User: How does an antibody grip a largely helical surface where lysines and arginines crowd around hydrophobic side chains and a glutamate? The target is 50S ribosomal protein L22 from Candidatus Berkelbacteria.

Target sequence: MKTINITKRYAKIAPRKIRIVGYEIKYLTIEKAQRKLFLIKKYGARILEKMLSNGINILNEKNLEKNDFVISAIRADQGPALKRHIPRSRGRTSPLKKFQSHITIELSKK

Starting antibody Fv: VH: EVQLVESGGGLIQPGGSLRLSCVVSGFTISNSLMSWIRQAPGKGLEWVSVIADEGNTNYADSVKGRFTISRDSSQNTLYLQMNSLRAEDTAVYYCARTLRIFNAWGQGTLVTVSS VL: DIQMTQSPSPLSASVGDRVTITCQASQDIVFDLNWYQQKPGKAPKLLIHDADDLYAGVPSRFSGSGSGTDFTFTISSLQPEDIATYYCQQHFLFRYTFGGGTKVEIK

Predicted complex (target, then binder):
């Protein structure tokens, strides 16, 4: 088994915003990545923290040691945009486009 | 062995344009983040631009809107298109393999912007 | 851009001296700071990454410390081959900034 993949679909974050945080942790061990994500004050770091926790659970279920794995890839693909309207005066609205991401973390054995 | 070789530097007048190239061997450029860093004569290092493996880019404020980083994966070559050149752009330009560190550097190519 | 303020510059010291260089970031960069050595006519060489991690093959007399905004680089006992200019460099969130450099000279 070469890799373990963790996927989150329809994450409420633009792909570029998750990628910027992803570069901070790419190729790190899970432990070091968790430490860095905890310190980063960005919503993308909370999403990646949760995804890594899920990855650790998968490794534990497979009786694999998390210290043997590194983050080999983080991908963020554009999902459907959410279109919203911000209320303005006199019944008018302004369009607002909210991007979503399909995020994948790959964990690979060292 | 990892090698990075810059070329395309030279003398250009202010307002001119120049394209730098960096030919890479020993790794696949599209699997790495790549940067340009410059150093004015007798001065310090200044990061210029980065391109990520999926194509996302970023630029230093001093060059944003004038410089464009790009690559050709089939030629394993990184490019820097420099437009609207100014005297303060005079520097040796290095290409470097990046992520969180600059762990492989070329030898640099000199760009001189002078009347 | 995150500003990186490096001091002192320049620095004169004797062989065997403890040399300390500081770097201050204009905002919290966690521990996303590297230290490089550059000798004349050469590309920079990485010494320390992520504030305190010694890069492979680098002598143990080099060390780093700090987090947040304040970072320190130390040469425990200056050697003649350590004459160079030293740079700090931040890598927080897909941007990169170098400090102004510290030229270390022998008295």

Expert: The structures and binding outcomes here are all computed, not measured. Numbering runs sequentially along each chain rather than following an antibody scheme. Each design modifies the best one so far, called the baseline.

User: Light-chain Leu93 in CDR-L3 touches target Ile20, Val21, Glu24 and Lys42, and its backbone hydrogen-bonds to Glu24. What does L93I do?

Expert: The modelled interaction gets weaker, so leucine stays. Ile93 touches only target Ile40. Branching nearer the backbone probably fits this spot less well.

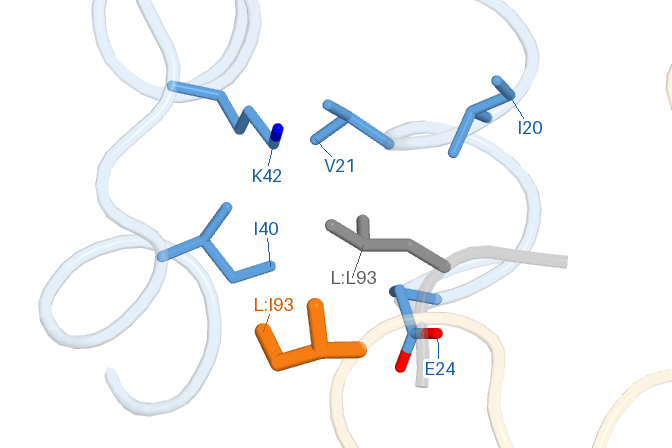
Light-chain L93I, with the old side chain gray, the new one orange, and target Ile20, Val21, Glu24, Ile40 and Lys42 blue. Throughout, dashed lines are the polar contacts of just the one model drawn; the text goes by what most predictions agree on, which may be fewer bonds.

User: Light-chain Phe31 in CDR-L1 rests against target Lys36 and Leu39. What about F31S?

Expert: Predicted affinity is far lower, and no reliable binding arrangement emerges. Serine probably cannot replace the broad nonpolar surface of the ring.

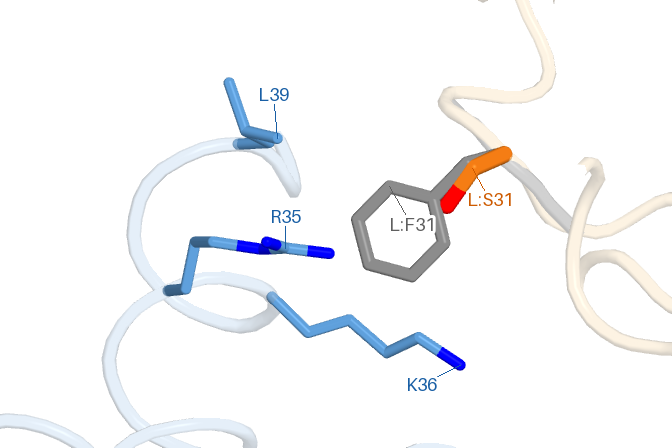
Light-chain F31S overlaid on the baseline pose, with target Arg35, Lys36 and Leu39.

User: Heavy-chain Asn56 in CDR-H2 only grazes target Tyr23. How does N56E fare?

Expert: It comes out ahead in the prediction and becomes the baseline. Glu56 forms a salt bridge with target Arg19, hydrogen-bonds to Tyr23 and touches Arg16. Its reach and negative charge likely suit this basic patch. Nearby, heavy-chain Asp53 trades its salt bridge with target Lys26 for a hydrogen bond to Tyr23, while heavy-chain Glu54 lets go of that tyrosine.

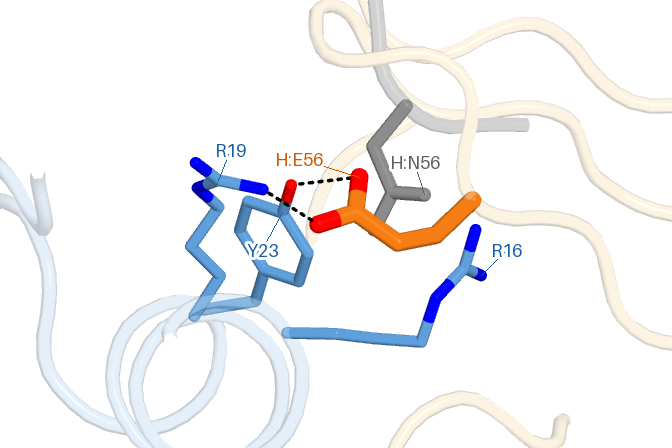
Heavy-chain N56E with target Arg16, Arg19 and Tyr23.

User: Light-chain Leu93 now touches target Ile40 and Lys42, keeping its backbone bond to Glu24. And L93F?

Expert: That design falls far behind in the prediction. Phe93 keeps those contacts and adds packing against target Ile20, Val21 and Glu24, but light-chain His91 loses its hydrogen bond to Glu24, and heavy-chain Leu99 leaves target Tyr23. The larger ring may gain contacts by displacing its neighbours.

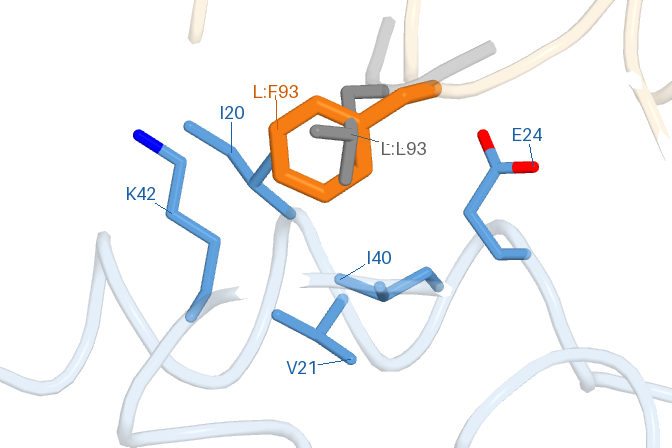
Light-chain L93F with target Ile20, Val21, Glu24, Ile40 and Lys42.

User: Light-chain Asp32 forms a salt bridge with target Lys36 but lies near the negative Glu24. What happens with D32S?

Expert: It is predicted to be tolerated, without a clear gain, so the baseline stands. Ser32 hydrogen-bonds to Lys36. Relief from repulsion may offset the lost salt bridge.

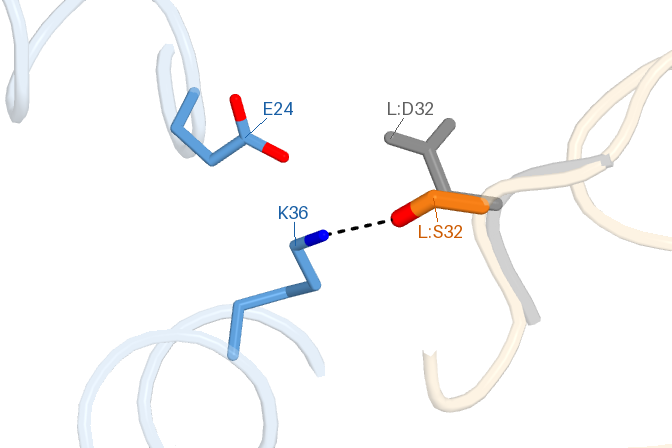
Light-chain D32S with target Glu24 and Lys36.

User: Heavy-chain Arg100 in CDR-H3 hydrogen-bonds to the backbone of target Tyr23 and Lys26, touches Glu24 and Leu28, and sits near the positive Lys36. What about R100D?

Expert: Predicted affinity is lower. Asp100 finds no stable target contact. Aspartate is short and cannot donate hydrogen bonds to backbone carbonyls, which likely outweighs any relief from repulsion.

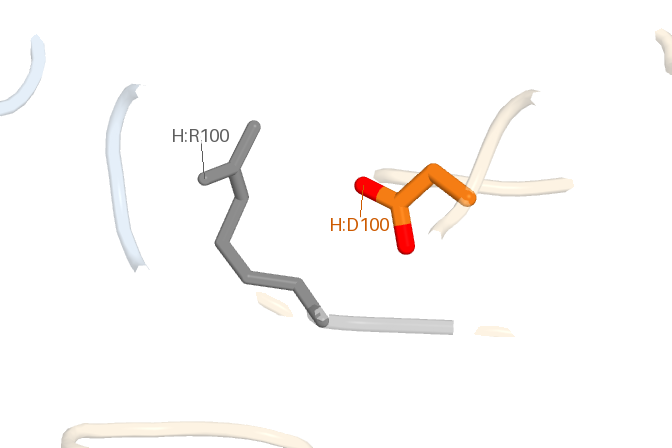
Heavy-chain R100D, with the old binder overlaid on the new pose and no target residue near enough to draw.

User: Light-chain Phe94 lies against target Ile20 and Tyr23. What does F94M change?

Expert: The modelled interaction gets stronger, and the replacement is carried forward. Met94 keeps both partners, while light-chain Leu93 gains packing against target Val21 and Glu24. Flexible methionine may let the loop settle more closely.

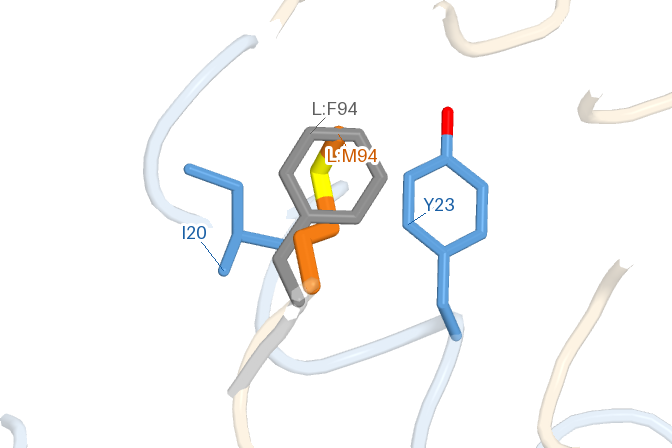
Light-chain F94M with target Ile20 and Tyr23.

User: Light-chain Asp53 in CDR-L2 has a salt bridge to target Lys32. How does D53S do?

Expert: Predicted affinity is about the same, and aspartate stays. Ser53 makes no lasting target contact, suggesting that this aspartate's bridge contributes little overall.

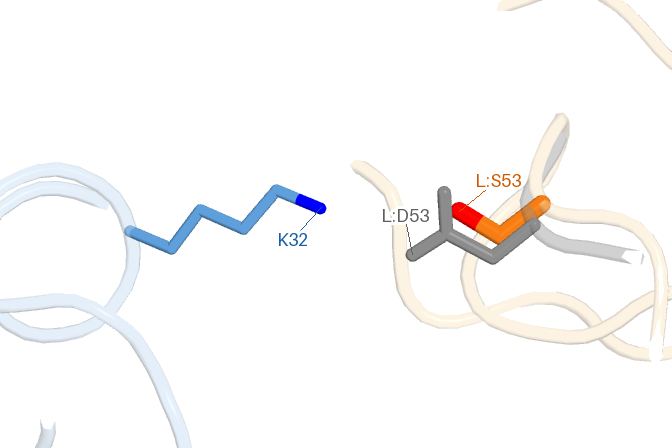
Light-chain D53S with target Lys32.

User: Heavy-chain Leu99 touches target Tyr23 and Tyr27, and light-chain Asp28 touches target Leu39. What about heavy-chain L99I + light-chain D28W?

Expert: Together they are predicted to be severely damaging. Ile99 touches target Lys26 and Tyr27, and Trp28 still meets Leu39. Target Tyr23 loses its contact with heavy-chain Leu33 and its hydrogen bonds with heavy-chain Asp53 and Arg100, although other contacts form. That rearrangement may be costly, but neither replacement can be blamed alone.

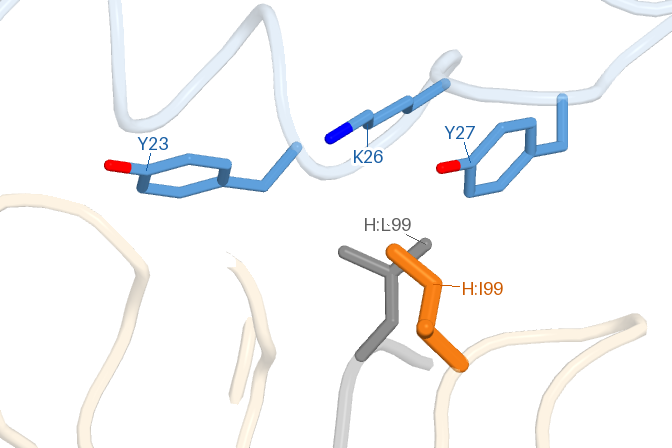
Heavy-chain L99I with target Tyr23, Lys26 and Tyr27.

User: Back at light-chain Asp32, paired with target Lys36 and close to Glu24, what does D32K do?

Expert: The modelled interaction gets much weaker, with no dependable pose to inspect. Repulsion from Lys36 or the extra length could outweigh any attraction to Glu24.

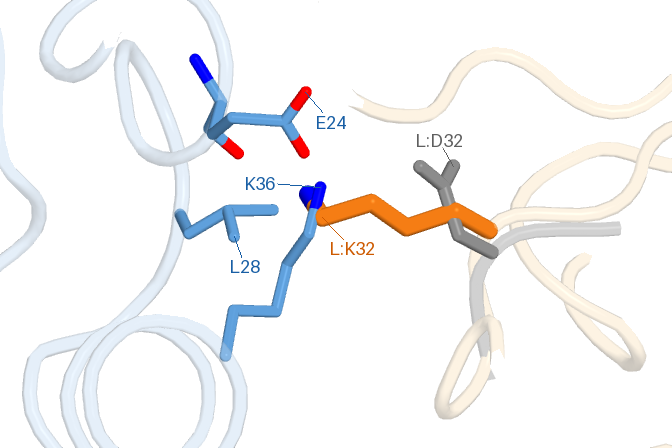
Light-chain D32K overlaid on the baseline pose, with target Glu24, Leu28 and Lys36.

User: Heavy-chain Arg100 bonds to the target backbone, and light-chain Phe92 touches target Ile40. And heavy-chain R100V + light-chain F92R?

Expert: This design comes out far behind in the prediction, and its placement is uncertain. Valine lacks side-chain hydrogen-bond donors, and the new arginine brings charge to a hydrophobic contact. Either or both could be responsible.

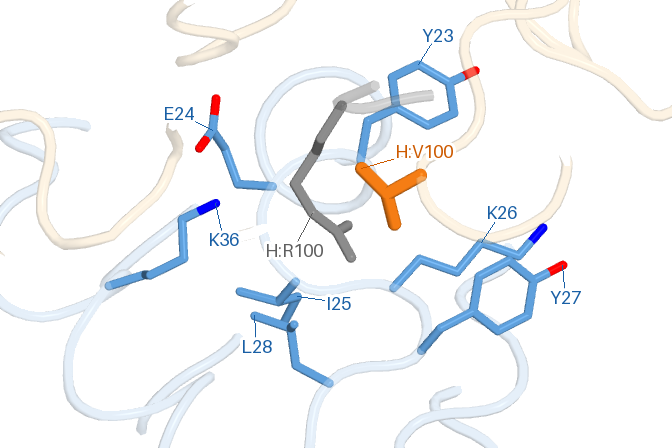
Heavy-chain R100V overlaid on the baseline pose, with target Tyr23 through Leu28 and Lys36.

User: Light-chain Asp28 sits against target Leu39. What comes of D28I?

Expert: The prediction is essentially unchanged, and so is the baseline. Ile28 only brushes Leu39, so it probably buries too little hydrophobic surface to help.

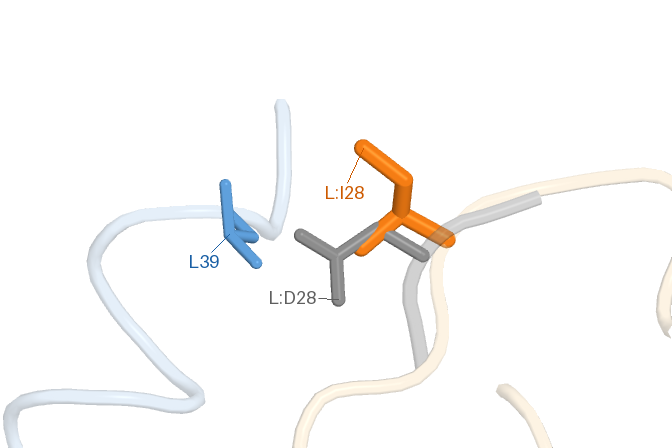
Light-chain D28I with target Leu39.

User: What about light-chain D32R, replacing the aspartate beside target Lys36 and Glu24?

Expert: Predicted affinity is much lower. Arg32 lies against Lys36, bringing like charges together, and light-chain Phe31 loses contact with target Leu28. As with lysine, a long positive side chain appears ill suited here.

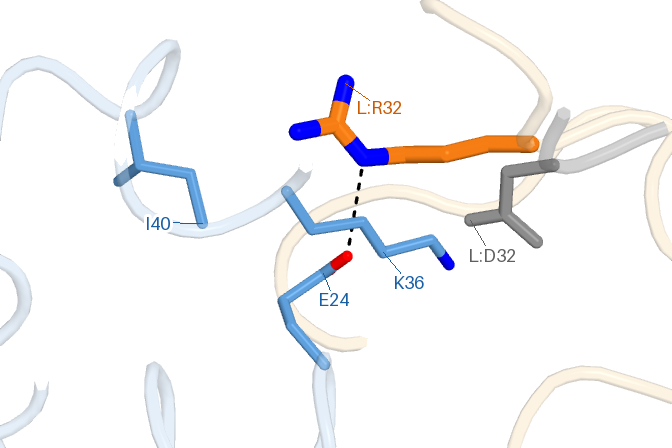
Light-chain D32R with target Glu24, Lys36 and Ile40.

User: Heavy-chain Ala52 in CDR-H2 touches target Tyr23. How does A52R fare?

Expert: It is predicted to be highly damaging. Arg52 still touches Tyr23, but heavy-chain Glu56 loses its salt bridge to target Arg19, and heavy-chain Leu33 and Leu99 lose target Tyr23 and Tyr27, respectively. The added bulk and charge probably disrupt the surrounding fit.

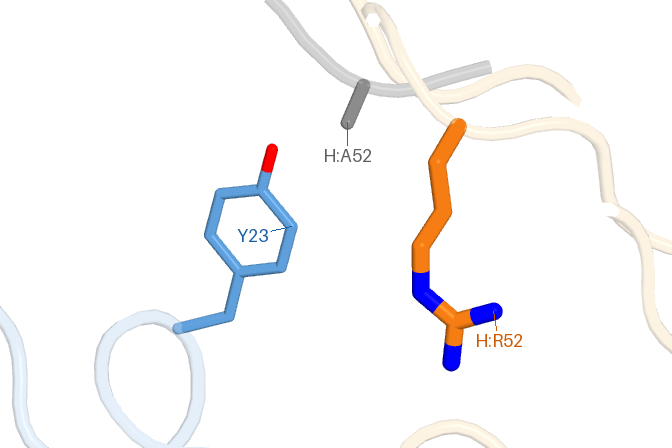
Heavy-chain A52R with target Tyr23.

User: Heavy-chain Arg100 holds the target backbone and touches Glu24 and Leu28, while light-chain Phe31 now contacts target Leu28, Lys32, Arg35 and Lys36. What about heavy-chain R100Q + light-chain F31L?

Expert: The modelled interaction gets far weaker. Gln100 keeps the backbone hydrogen bonds but loses the packing, and Leu31 has no consistent target contact. Lost packing is a plausible cause, though each replacement's share is unknown.

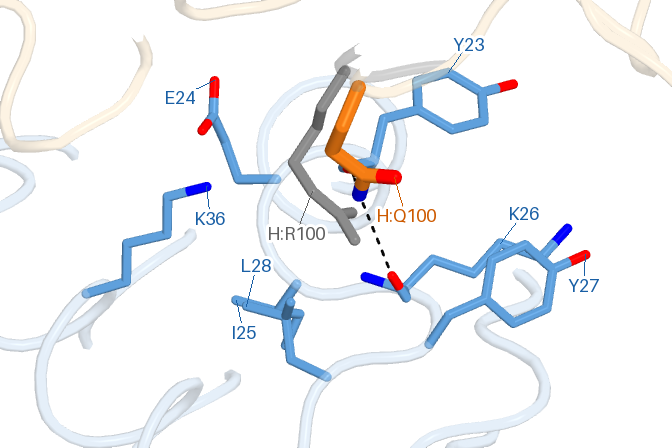
Heavy-chain R100Q with target Tyr23 through Leu28 and Lys36.

User: Light-chain Asp32 and Asp53 form salt bridges with target Lys36 and Lys32, respectively. What does D32S + D53E do?

Expert: The pair is predicted to be advantageous and becomes the baseline. Ser32 hydrogen-bonds to Lys36 without repelling target Glu24, and Glu53 keeps the bridge to Lys32, perhaps at a better reach. D32S alone is neutral on an earlier baseline and D53E is untested alone, so the credit belongs to the combination.

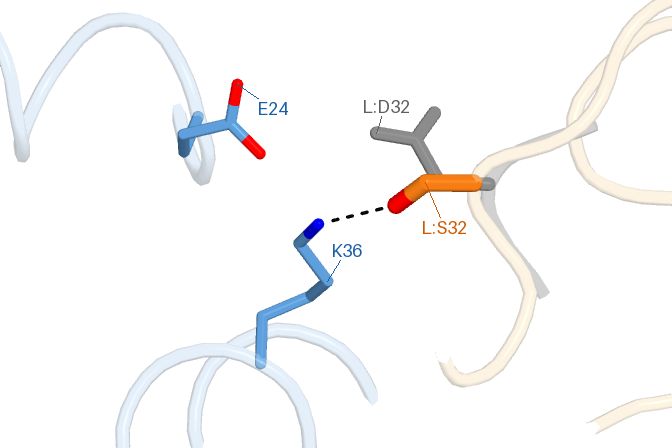
Light-chain D32S with target Glu24 and Lys36.

User: Which design is best overall?

Expert: The one combining heavy-chain N56E with light-chain D32S + D53E + F94M. It comes out far ahead of the start in the prediction, with a confidently modelled interface.

Its sequence: VH: EVQLVESGGGLIQPGGSLRLSCVVSGFTISNSLMSWIRQAPGKGLEWVSVIADEGETNYADSVKGRFTISRDSSQNTLYLQMNSLRAEDTAVYYCARTLRIFNAWGQGTLVTVSS VL: DIQMTQSPSPLSASVGDRVTITCQASQDIVFSLNWYQQKPGKAPKLLIHDADELYAGVPSRFSGSGSGTDFTFTISSLQPEDIATYYCQQHFLMRYTFGGGTKVEIK

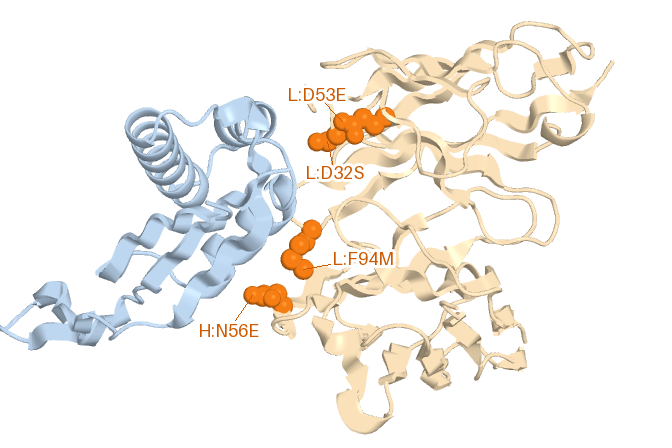
The whole final complex, with the target pale blue, the binder pale orange and side chains that differ from the start as orange spheres.

User: What does this target want from a binder?

Expert: On the heavy chain, the predictions favor Leu33, a small Ala52 and Leu99 around target Tyr23, with Asp53 and Glu56 hydrogen-bonding to it and Glu56 also pairing with target Arg19. They favor heavy-chain Arg100, which supplies both packing and hydrogen bonds to the target backbone.

On the light chain, they favor aromatic Phe31 against the target's basic helix, and Leu93 with flexible Met94 at the hydrophobic patch around target Ile20. They also favor small, neutral light-chain Ser32 near target Glu24 and Lys36, combined with acidic light-chain Glu53 facing target Lys32.

They disfavor long positive side chains at light-chain 32 or heavy-chain 52, serine at light-chain 31, aspartate at heavy-chain 100, and isoleucine or phenylalanine at light-chain 93, where shape appears to matter more than added contact.